Side-chain substitutions in a nanobody against a Butyrivibrio RNase H

The surface covered by the nanobody was largely helical, with glutamates and lysines surrounding a small uncharged patch of glycine, threonine and leucine. It belonged to an RNase H from an unclassified Butyrivibrio, and the sequence used may be a single domain of that protein. All structures and outcomes were computed, so they are a model's forecasts of binding and not measurements.

Target sequence: MDNIDLYIHTSIKGVNPTTGKHIYVLEFKSDKGPVTLTGGPKDIEEATSYLAELRAINEALGRLKKTCSINIHIQNRILASALQNKWFAAWKSSGYKNSKGEDVAHKEEWETFNELLKDNTIKTVVCDRHSYSSWMENECGA

Starting nanobody: QVQLQESGGGLVQPGGSLRLSCAASGTIDSIRLLGWYRQAPGKERELVASISNGGTARYAESVEGRFTISRDNVKNTLYLQMNSLKPEDTAMYYCRDLVGGSWGQGTQVTVSS

Modelled complex:
């Protein structure tokens, strides 16, 4: 199983929905050095950093042709908790309903995530900066 | 931006068959995960089947064994073959680009004696 790195950035900061951009890099290891696939910068409206990062993850997962082990580098800690604790699996089992019978936040994006994930495995790395941060900030304008 | 248009809905007797089509337009790179949703009267829209660009299909339990999703990547067309139809399959059926978020306008399927 290939071990790959997914790096995420968004220009959106904080919890208040706003307009911004998201961007990603998938980094694959090869005998001749790393190979990258990039996506974005892509505009997103009425989004928190949580939503922007989740949508960027879905864009990137859609690029994969093989089952992979994926290290996901993100900043949003609540999204990281959902990934690390596998809340997405419990939500799928419940029909994406909370204990009150209401839709969980971002049900559509989490439904897409579950359909893309399949047999891939994920590990979440929470960090303020990574190897692509400066480049991504420049591409997004923040 | 993917544009989606469904066709092939109609009225059919219980036990009958229909084949739905969804023509997709726009850039092929944005069509990585396609699916069929349905919405029955008074119910929420639900994912019925999905298919990846690589051809891996997944189904809701309520339709597994009766419905078959397929895609023709050359024509950018998604299909749903529906066999052994039941009255509870009556719904508006929608095609969706699950990654890009685009929806079709829907095609009605009515299963009635």
């Amino acid at each position: 199983m290939d071990n790959i790195d997914l790096y995420i950035h968004t220009s959106i900061k904080g919890v208040n929905p706003t307009t911004g951009k998201h961007i990603y890099v998938l980094e694959f290891k090869s005998d001749k050095g790393p190979v990258t696939l990039t996506g974005g910068p892509k505009d997103i409206e009425e989004a928190t950093s949580y939503l922007a990062e989740l949508r960027a993850i879905n864009e990137a997962l859609g690029r994969l042709k093989k089952t992979c082990s994926i290290n996901i580098h993100i900043q949003n800690r609540i999204l990281a908790s959902a990934l690390q604790n596998k809340w997405f699996a419990a939500w799928k089992s419940s029909g994406y309903k909370n204990s009150k019978g209401e839709d969980v936040a971002h049900k559509e994006e989490w439904e897409t995530f579950n359909e893309l994930l399949k047999d891939n495995t994920i590990k979440t790395v929470v960090c303020d900066r990574h190897s692509y941060s400066s480049w991504m900030e420049n591409e997004c304008g923040a | 931006q993917v544009q989606l248009q469904e066709s092939g809905g109609g009225l059919v007797q219980p036990g009958g068959s229909l084949r739905l089509s969804c023509a997709a337009s726009g850039t092929i790179d944005s069509i990585r995960l396609l699916g069929w949703y349905r919405q029955a009267p008074g119910k929420e829209r639900e994912l019925v089947a999905s298919i990846s660009n690589g051809g891996t299909a997944r189904y809701a339990e309520s339709v597994e064994g009766r419905f078959t999703i397929s895609r023709d990547n050359v024509k950018n067309t998604l299909y749903l073959q529906m066999n052994s139809l039941k009255p509870e399959d009556t719904a508006m059926y929608y095609c969706r680009d699950l990654v890009g978020g685009s929806w079709g306008q829907g095609t009605q399927v009515t299963v009635s004696s």

Residues were numbered sequentially along each chain, without an antibody numbering scheme. The starting nanobody met the target with all three CDR loops and with framework residues Y37, E44 and L47. Each design was made from the running best and compared with it.

1. R96N, in CDR3, caused a large decrease in predicted affinity. The arginine had lain against target E108 and formed a salt bridge with it, whereas the asparagine variant could not be placed with confidence. A short, neutral amide probably lacked both the reach and the charge to engage this glutamate.

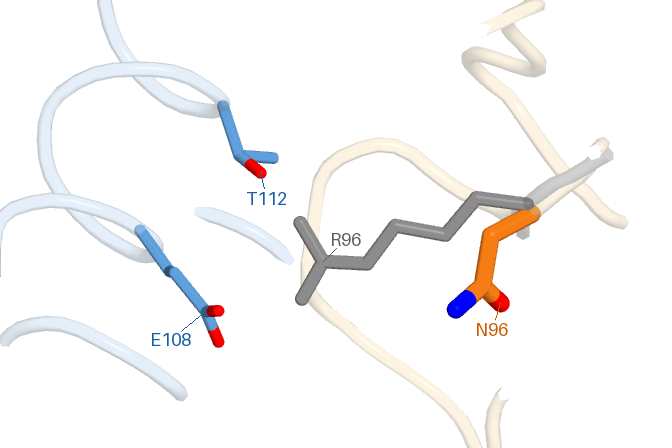
R96N laid onto the earlier pose near target E108 and T112, with the old side chain gray, the new one orange and target residues blue. These views use one predicted model apiece and draw its polar contacts as dashes; the text follows the consensus of the predictions, so the two can differ.

2. S50N, in CDR2, was predicted to impair binding. Asparagine kept the serine's hydrogen bond to target E115, but binder L33 lost contact with that glutamate. The larger side chain may have disturbed the fit around it.

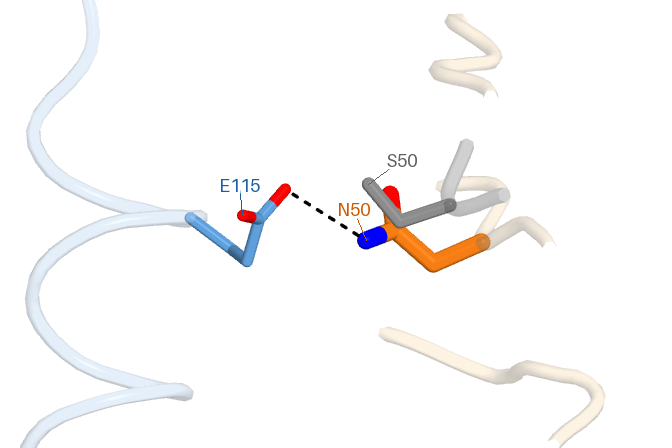
S50N beside target E115.

3. R32Y, in CDR1, increased predicted affinity and became the running best. The arginine had touched target G62 while holding its positive charge close to target R63. Tyrosine rested against both, so the gain plausibly came from exchanging repulsion for aromatic packing.

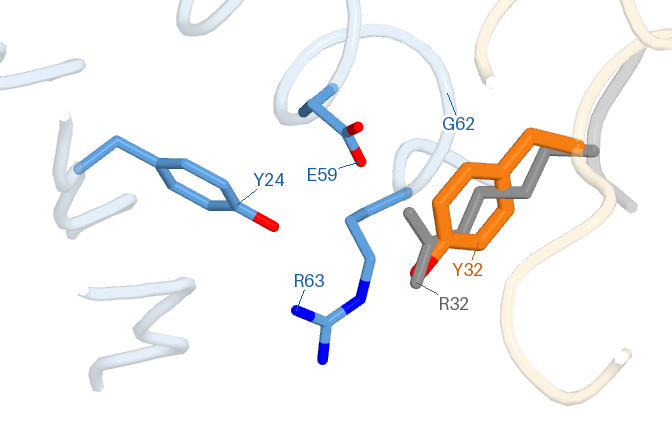
R32Y with target Y24, E59, G62 and R63.

4. With L98N, in CDR3, the nanobody was predicted to bind worse. The backbone hydrogen bond and packing with target T112 survived, but the pose shifted. Binder Y37 moved from target E111 to E108, and binder E44 lost its salt bridge to target K107. New contacts from binder Q1 and R58 apparently did not compensate, suggesting that a nonpolar side chain had helped seat the loop.

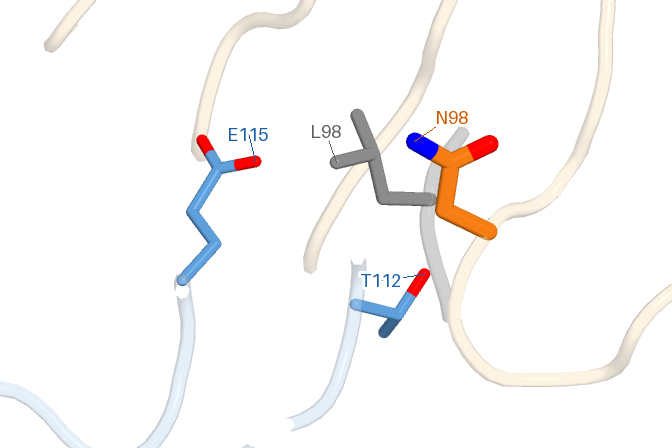
L98N with target T112 and E115.

5. V99A, also in CDR3, lowered predicted affinity sharply. Valine had sat against target E59 and L116, and with alanine no reliable pose emerged. Removing the branched carbons probably left too little nonpolar surface to cover this patch.

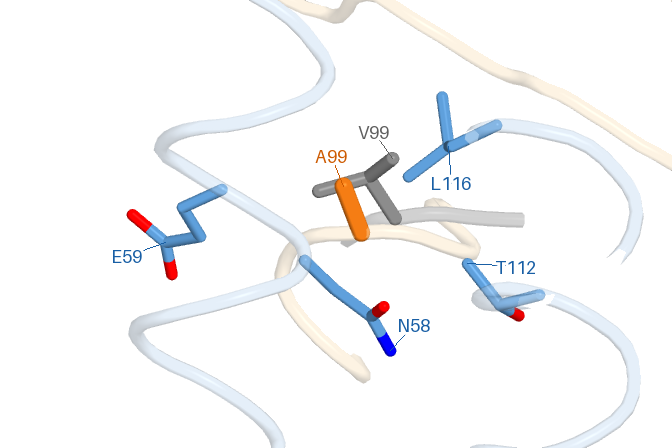
V99A among target N58, E59, T112 and L116.

6. V99I was predicted to impair binding, though less severely than alanine. Isoleucine touched target E59 and L116 just as valine had, so the contacts did not explain the loss. Together, the two substitutions suggested a space closely matched to valine.

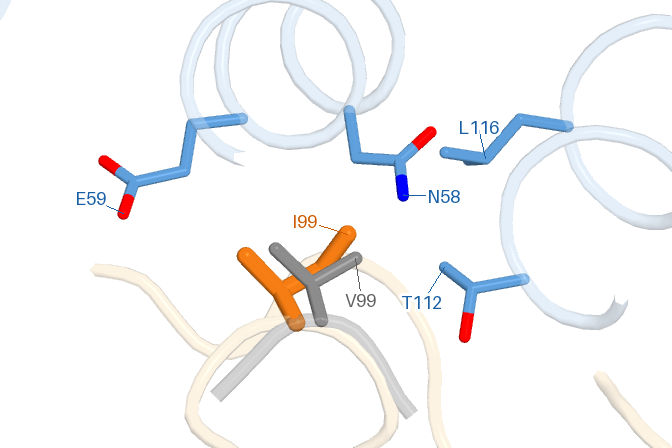
V99I among target N58, E59, T112 and L116.

7. L33D, in CDR1, was predicted to bind far worse. Leucine had covered target E115 and L116, while the aspartate variant had no dependable placement. A carboxylate here would probably be repelled by the glutamate and make a poor partner for the target's leucine.

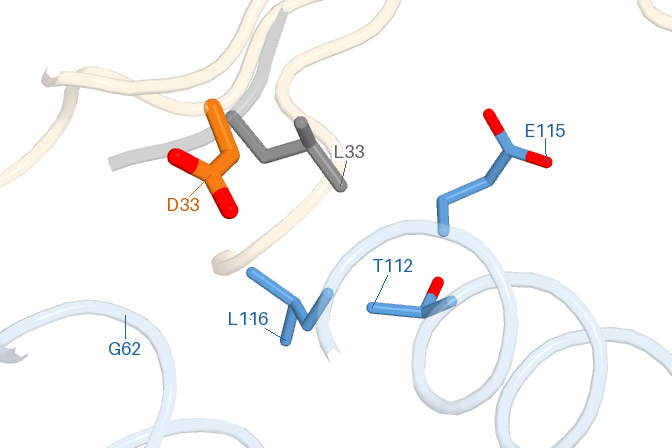
L33D laid onto the earlier pose, with target G62, T112, E115 and L116.

8. L98M was predicted to improve binding and joined R32Y in the running best. Methionine preserved the backbone hydrogen bond and packing with target T112 and also reached target E115. Its longer, flexible chain seemed to extend the contact while keeping the nonpolar character that asparagine had removed.

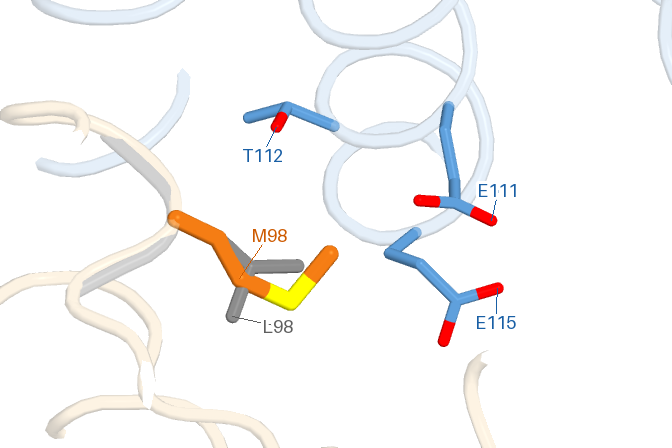
L98M with target E111, T112 and E115.

9. S52A in CDR2 and R96Q in CDR3 together produced a large fall in predicted affinity. In the running best, S52 had hydrogen-bonded to target K118 and R96 had paired with target E108; the variant gave no trustworthy pose. The effects could not be separated, although the result resembled the earlier loss of charge at position 96.

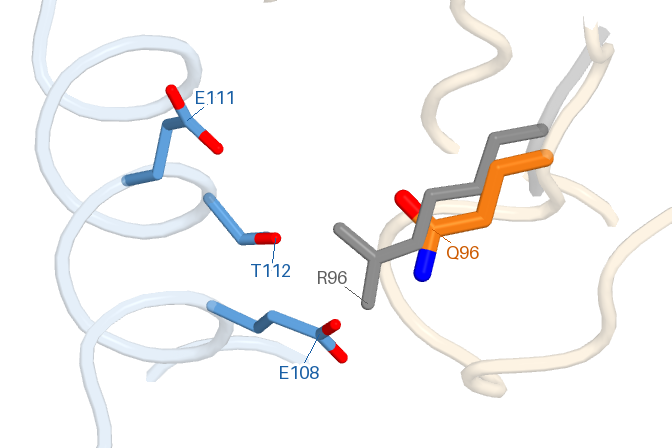
R96Q near target E108, E111 and T112.

10. N53Y, in CDR2, left predicted affinity essentially unchanged and was not kept. Neither asparagine nor tyrosine made a steady contact with the target, so in this setting the ring appeared to add nothing.

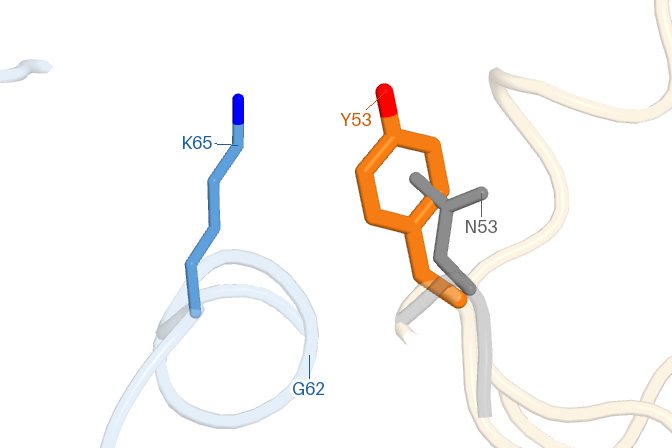
N53Y near target G62 and K65.

11. Predicted affinity decreased with R58L, in CDR2. The arginine had lain along target K118, whereas leucine touched target E115 instead. A nonpolar group may have suited these charged surroundings less well, but the exchange of contacts offered no clear explanation.

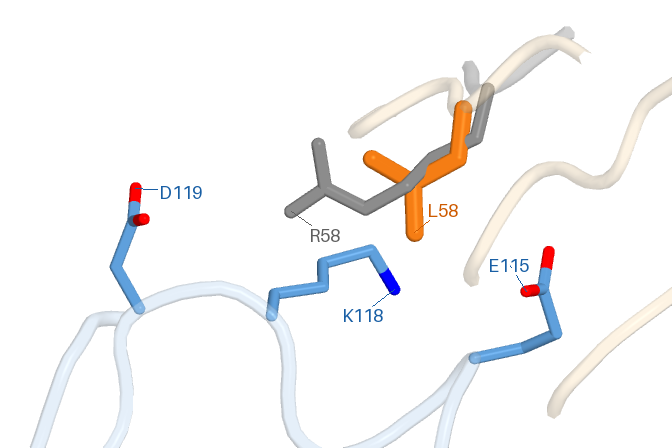
R58L with target E115, K118 and D119.

12. S52G combined with R58K made little difference to predicted binding, and neither was retained. Glycine gave up the serine's hydrogen bond to target K118. Lysine left that same target residue for a salt bridge and packing with E115 and a hydrogen bond to the N114 backbone, but approached the like charge of target K92. Gains and losses may have cancelled.

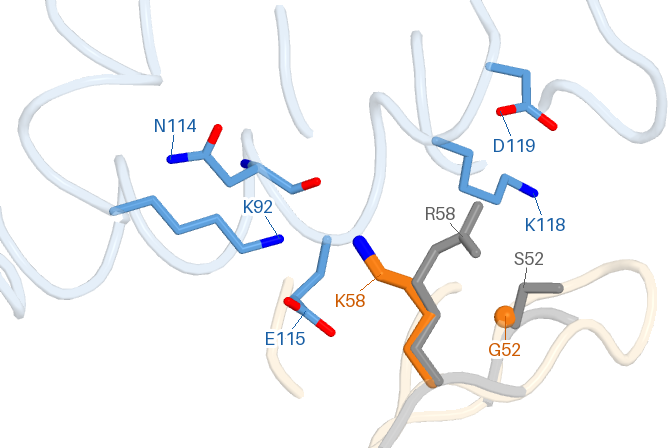
R58K and S52G with target K92, N114, E115, K118 and D119.

13. L33F was predicted to bind worse. Phenylalanine still covered target E115 and L116, but binder Y37 stopped packing against target E111 and binder S50 lost its hydrogen bond to E115. Binder N53 and V99 newly touched target K65 and N58, respectively. The ring was probably too bulky to fit without displacing its neighbours.

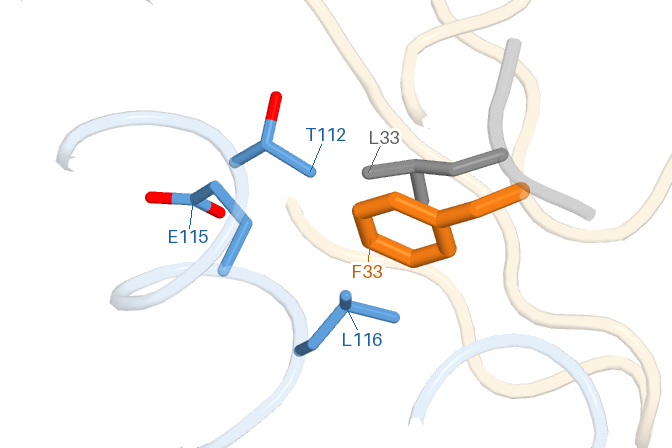
L33F with target T112, E115 and L116.

14. S52H together with R96K increased predicted affinity, and both entered the running best. Histidine exchanged the serine's hydrogen bond with target K118 for one to the backbone of target G62. Lysine kept the salt bridge to target E108, though not the arginine's packing, and binder Y32 lost a hydrogen bond it had been making to target R63. Neither substitution could be credited alone, but the result supported a need for positive charge at position 96.

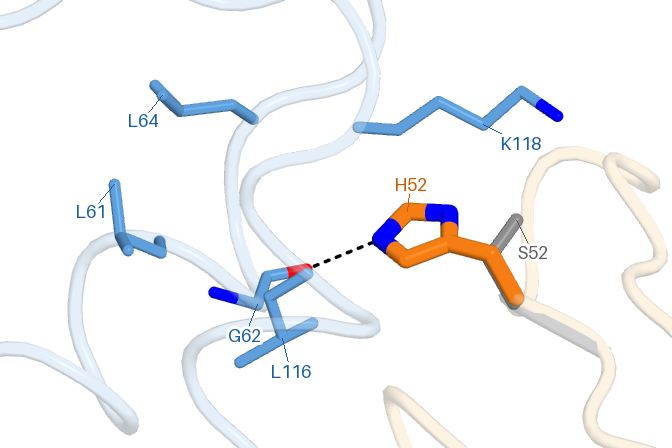
S52H with target L61, G62, L64, L116 and K118.

15. R58L, applied to this new running best, left predicted affinity about level and was not kept. Here the arginine had touched target K118 and formed a salt bridge with E115, while lying near the positive K92. Leucine only rested against E115. Relief of repulsion may have offset the lost bridge, and the contrast with design 11 suggested a dependence on context.

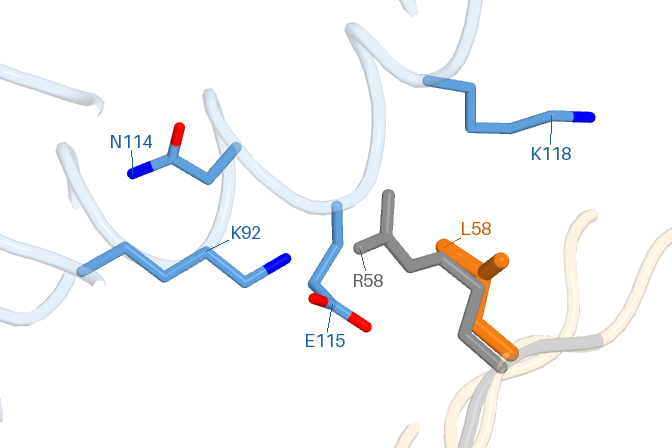
R58L with target K92, N114, E115 and K118.

16. N53Y, now made alongside H52 and K96, was predicted to improve binding and was carried forward. Asparagine had only grazed target G62, whereas tyrosine hydrogen-bonded to the backbone of target R63 and lay against R63 and K65. Binder H52 also gained a hydrogen bond to the target L64 backbone and contact with K65. The histidine may have positioned the loop so that the ring, idle in design 10, could reach the target.

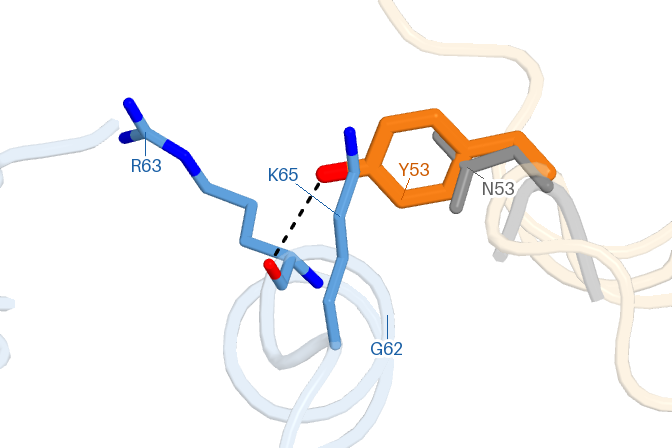
N53Y with target G62, R63 and K65.

17. T56K, in CDR2, had no clear effect on predicted affinity, and threonine was retained. Its packing against target K118 gave way to a lysine salt bridge with target D119. If exposed to solvent, such an ion pair would be worth little more than the contact it replaced.

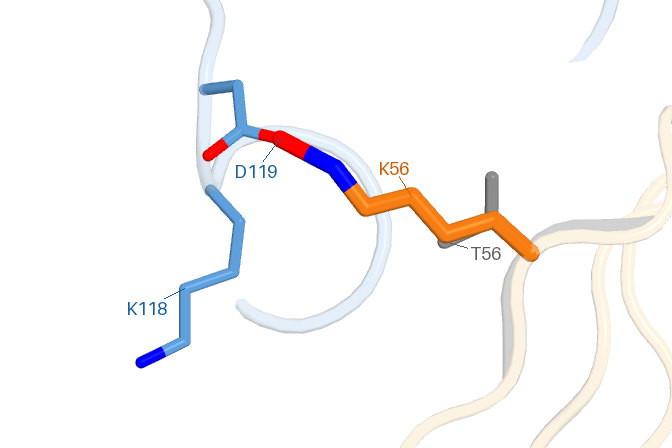
T56K with target K118 and D119.

18. R58N was predicted to bind about as well as the running best and was not adopted. Like arginine, asparagine touched target K118, and it added hydrogen bonds to K118 and to the side chain and backbone of target E115. These perhaps only replaced bonds to water.

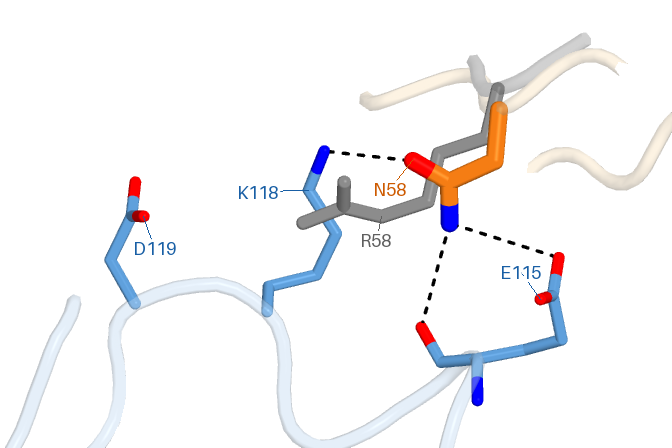
R58N with target E115, K118 and D119.

The best design overall was design 16, carrying R32Y, S52H, N53Y, R96K and L98M. It was predicted to bind far better than the starting nanobody, and its interface was modelled with confidence.

Final nanobody: QVQLQESGGGLVQPGGSLRLSCAASGTIDSIYLLGWYRQAPGKERELVASIHYGGTARYAESVEGRFTISRDNVKNTLYLQMNSLKPEDTAMYYCKDMVGGSWGQGTQVTVSS

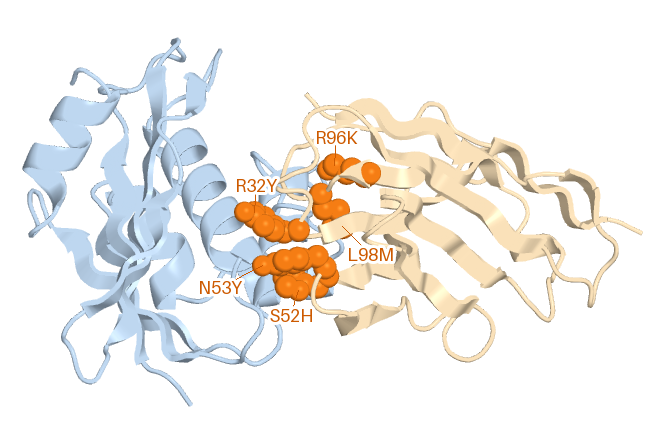
The whole final complex, with the target pale blue, the binder pale orange and side chains that differ from the start shown as orange spheres.

The predictions favored a positive side chain, lysine or arginine, at binder position 96 opposite target E108. Around target E59, T112, E115 and L116 they favored nonpolar residues of the right size: leucine at binder position 33, methionine at 98 and valine at 99. Along target G62 to K65 they favored aromatic residues able to pack or hydrogen-bond to the backbone, namely tyrosine at 32 and, in the design with histidine at 52, tyrosine at 53. Binder S50 and Y37 supplied hydrogen bonds to target E115 and E111, and binder E44 paired with target K97 and K107, although these framework residues were never varied. Positions 56 and 58 were more tolerant, and new polar contacts there brought no predicted gain. The predictions argued against neutral amides at 96, positive charge at 32, aspartate at 33, asparagine at 98, extra bulk at 33, 50 or 99, and trimming the valine at 99.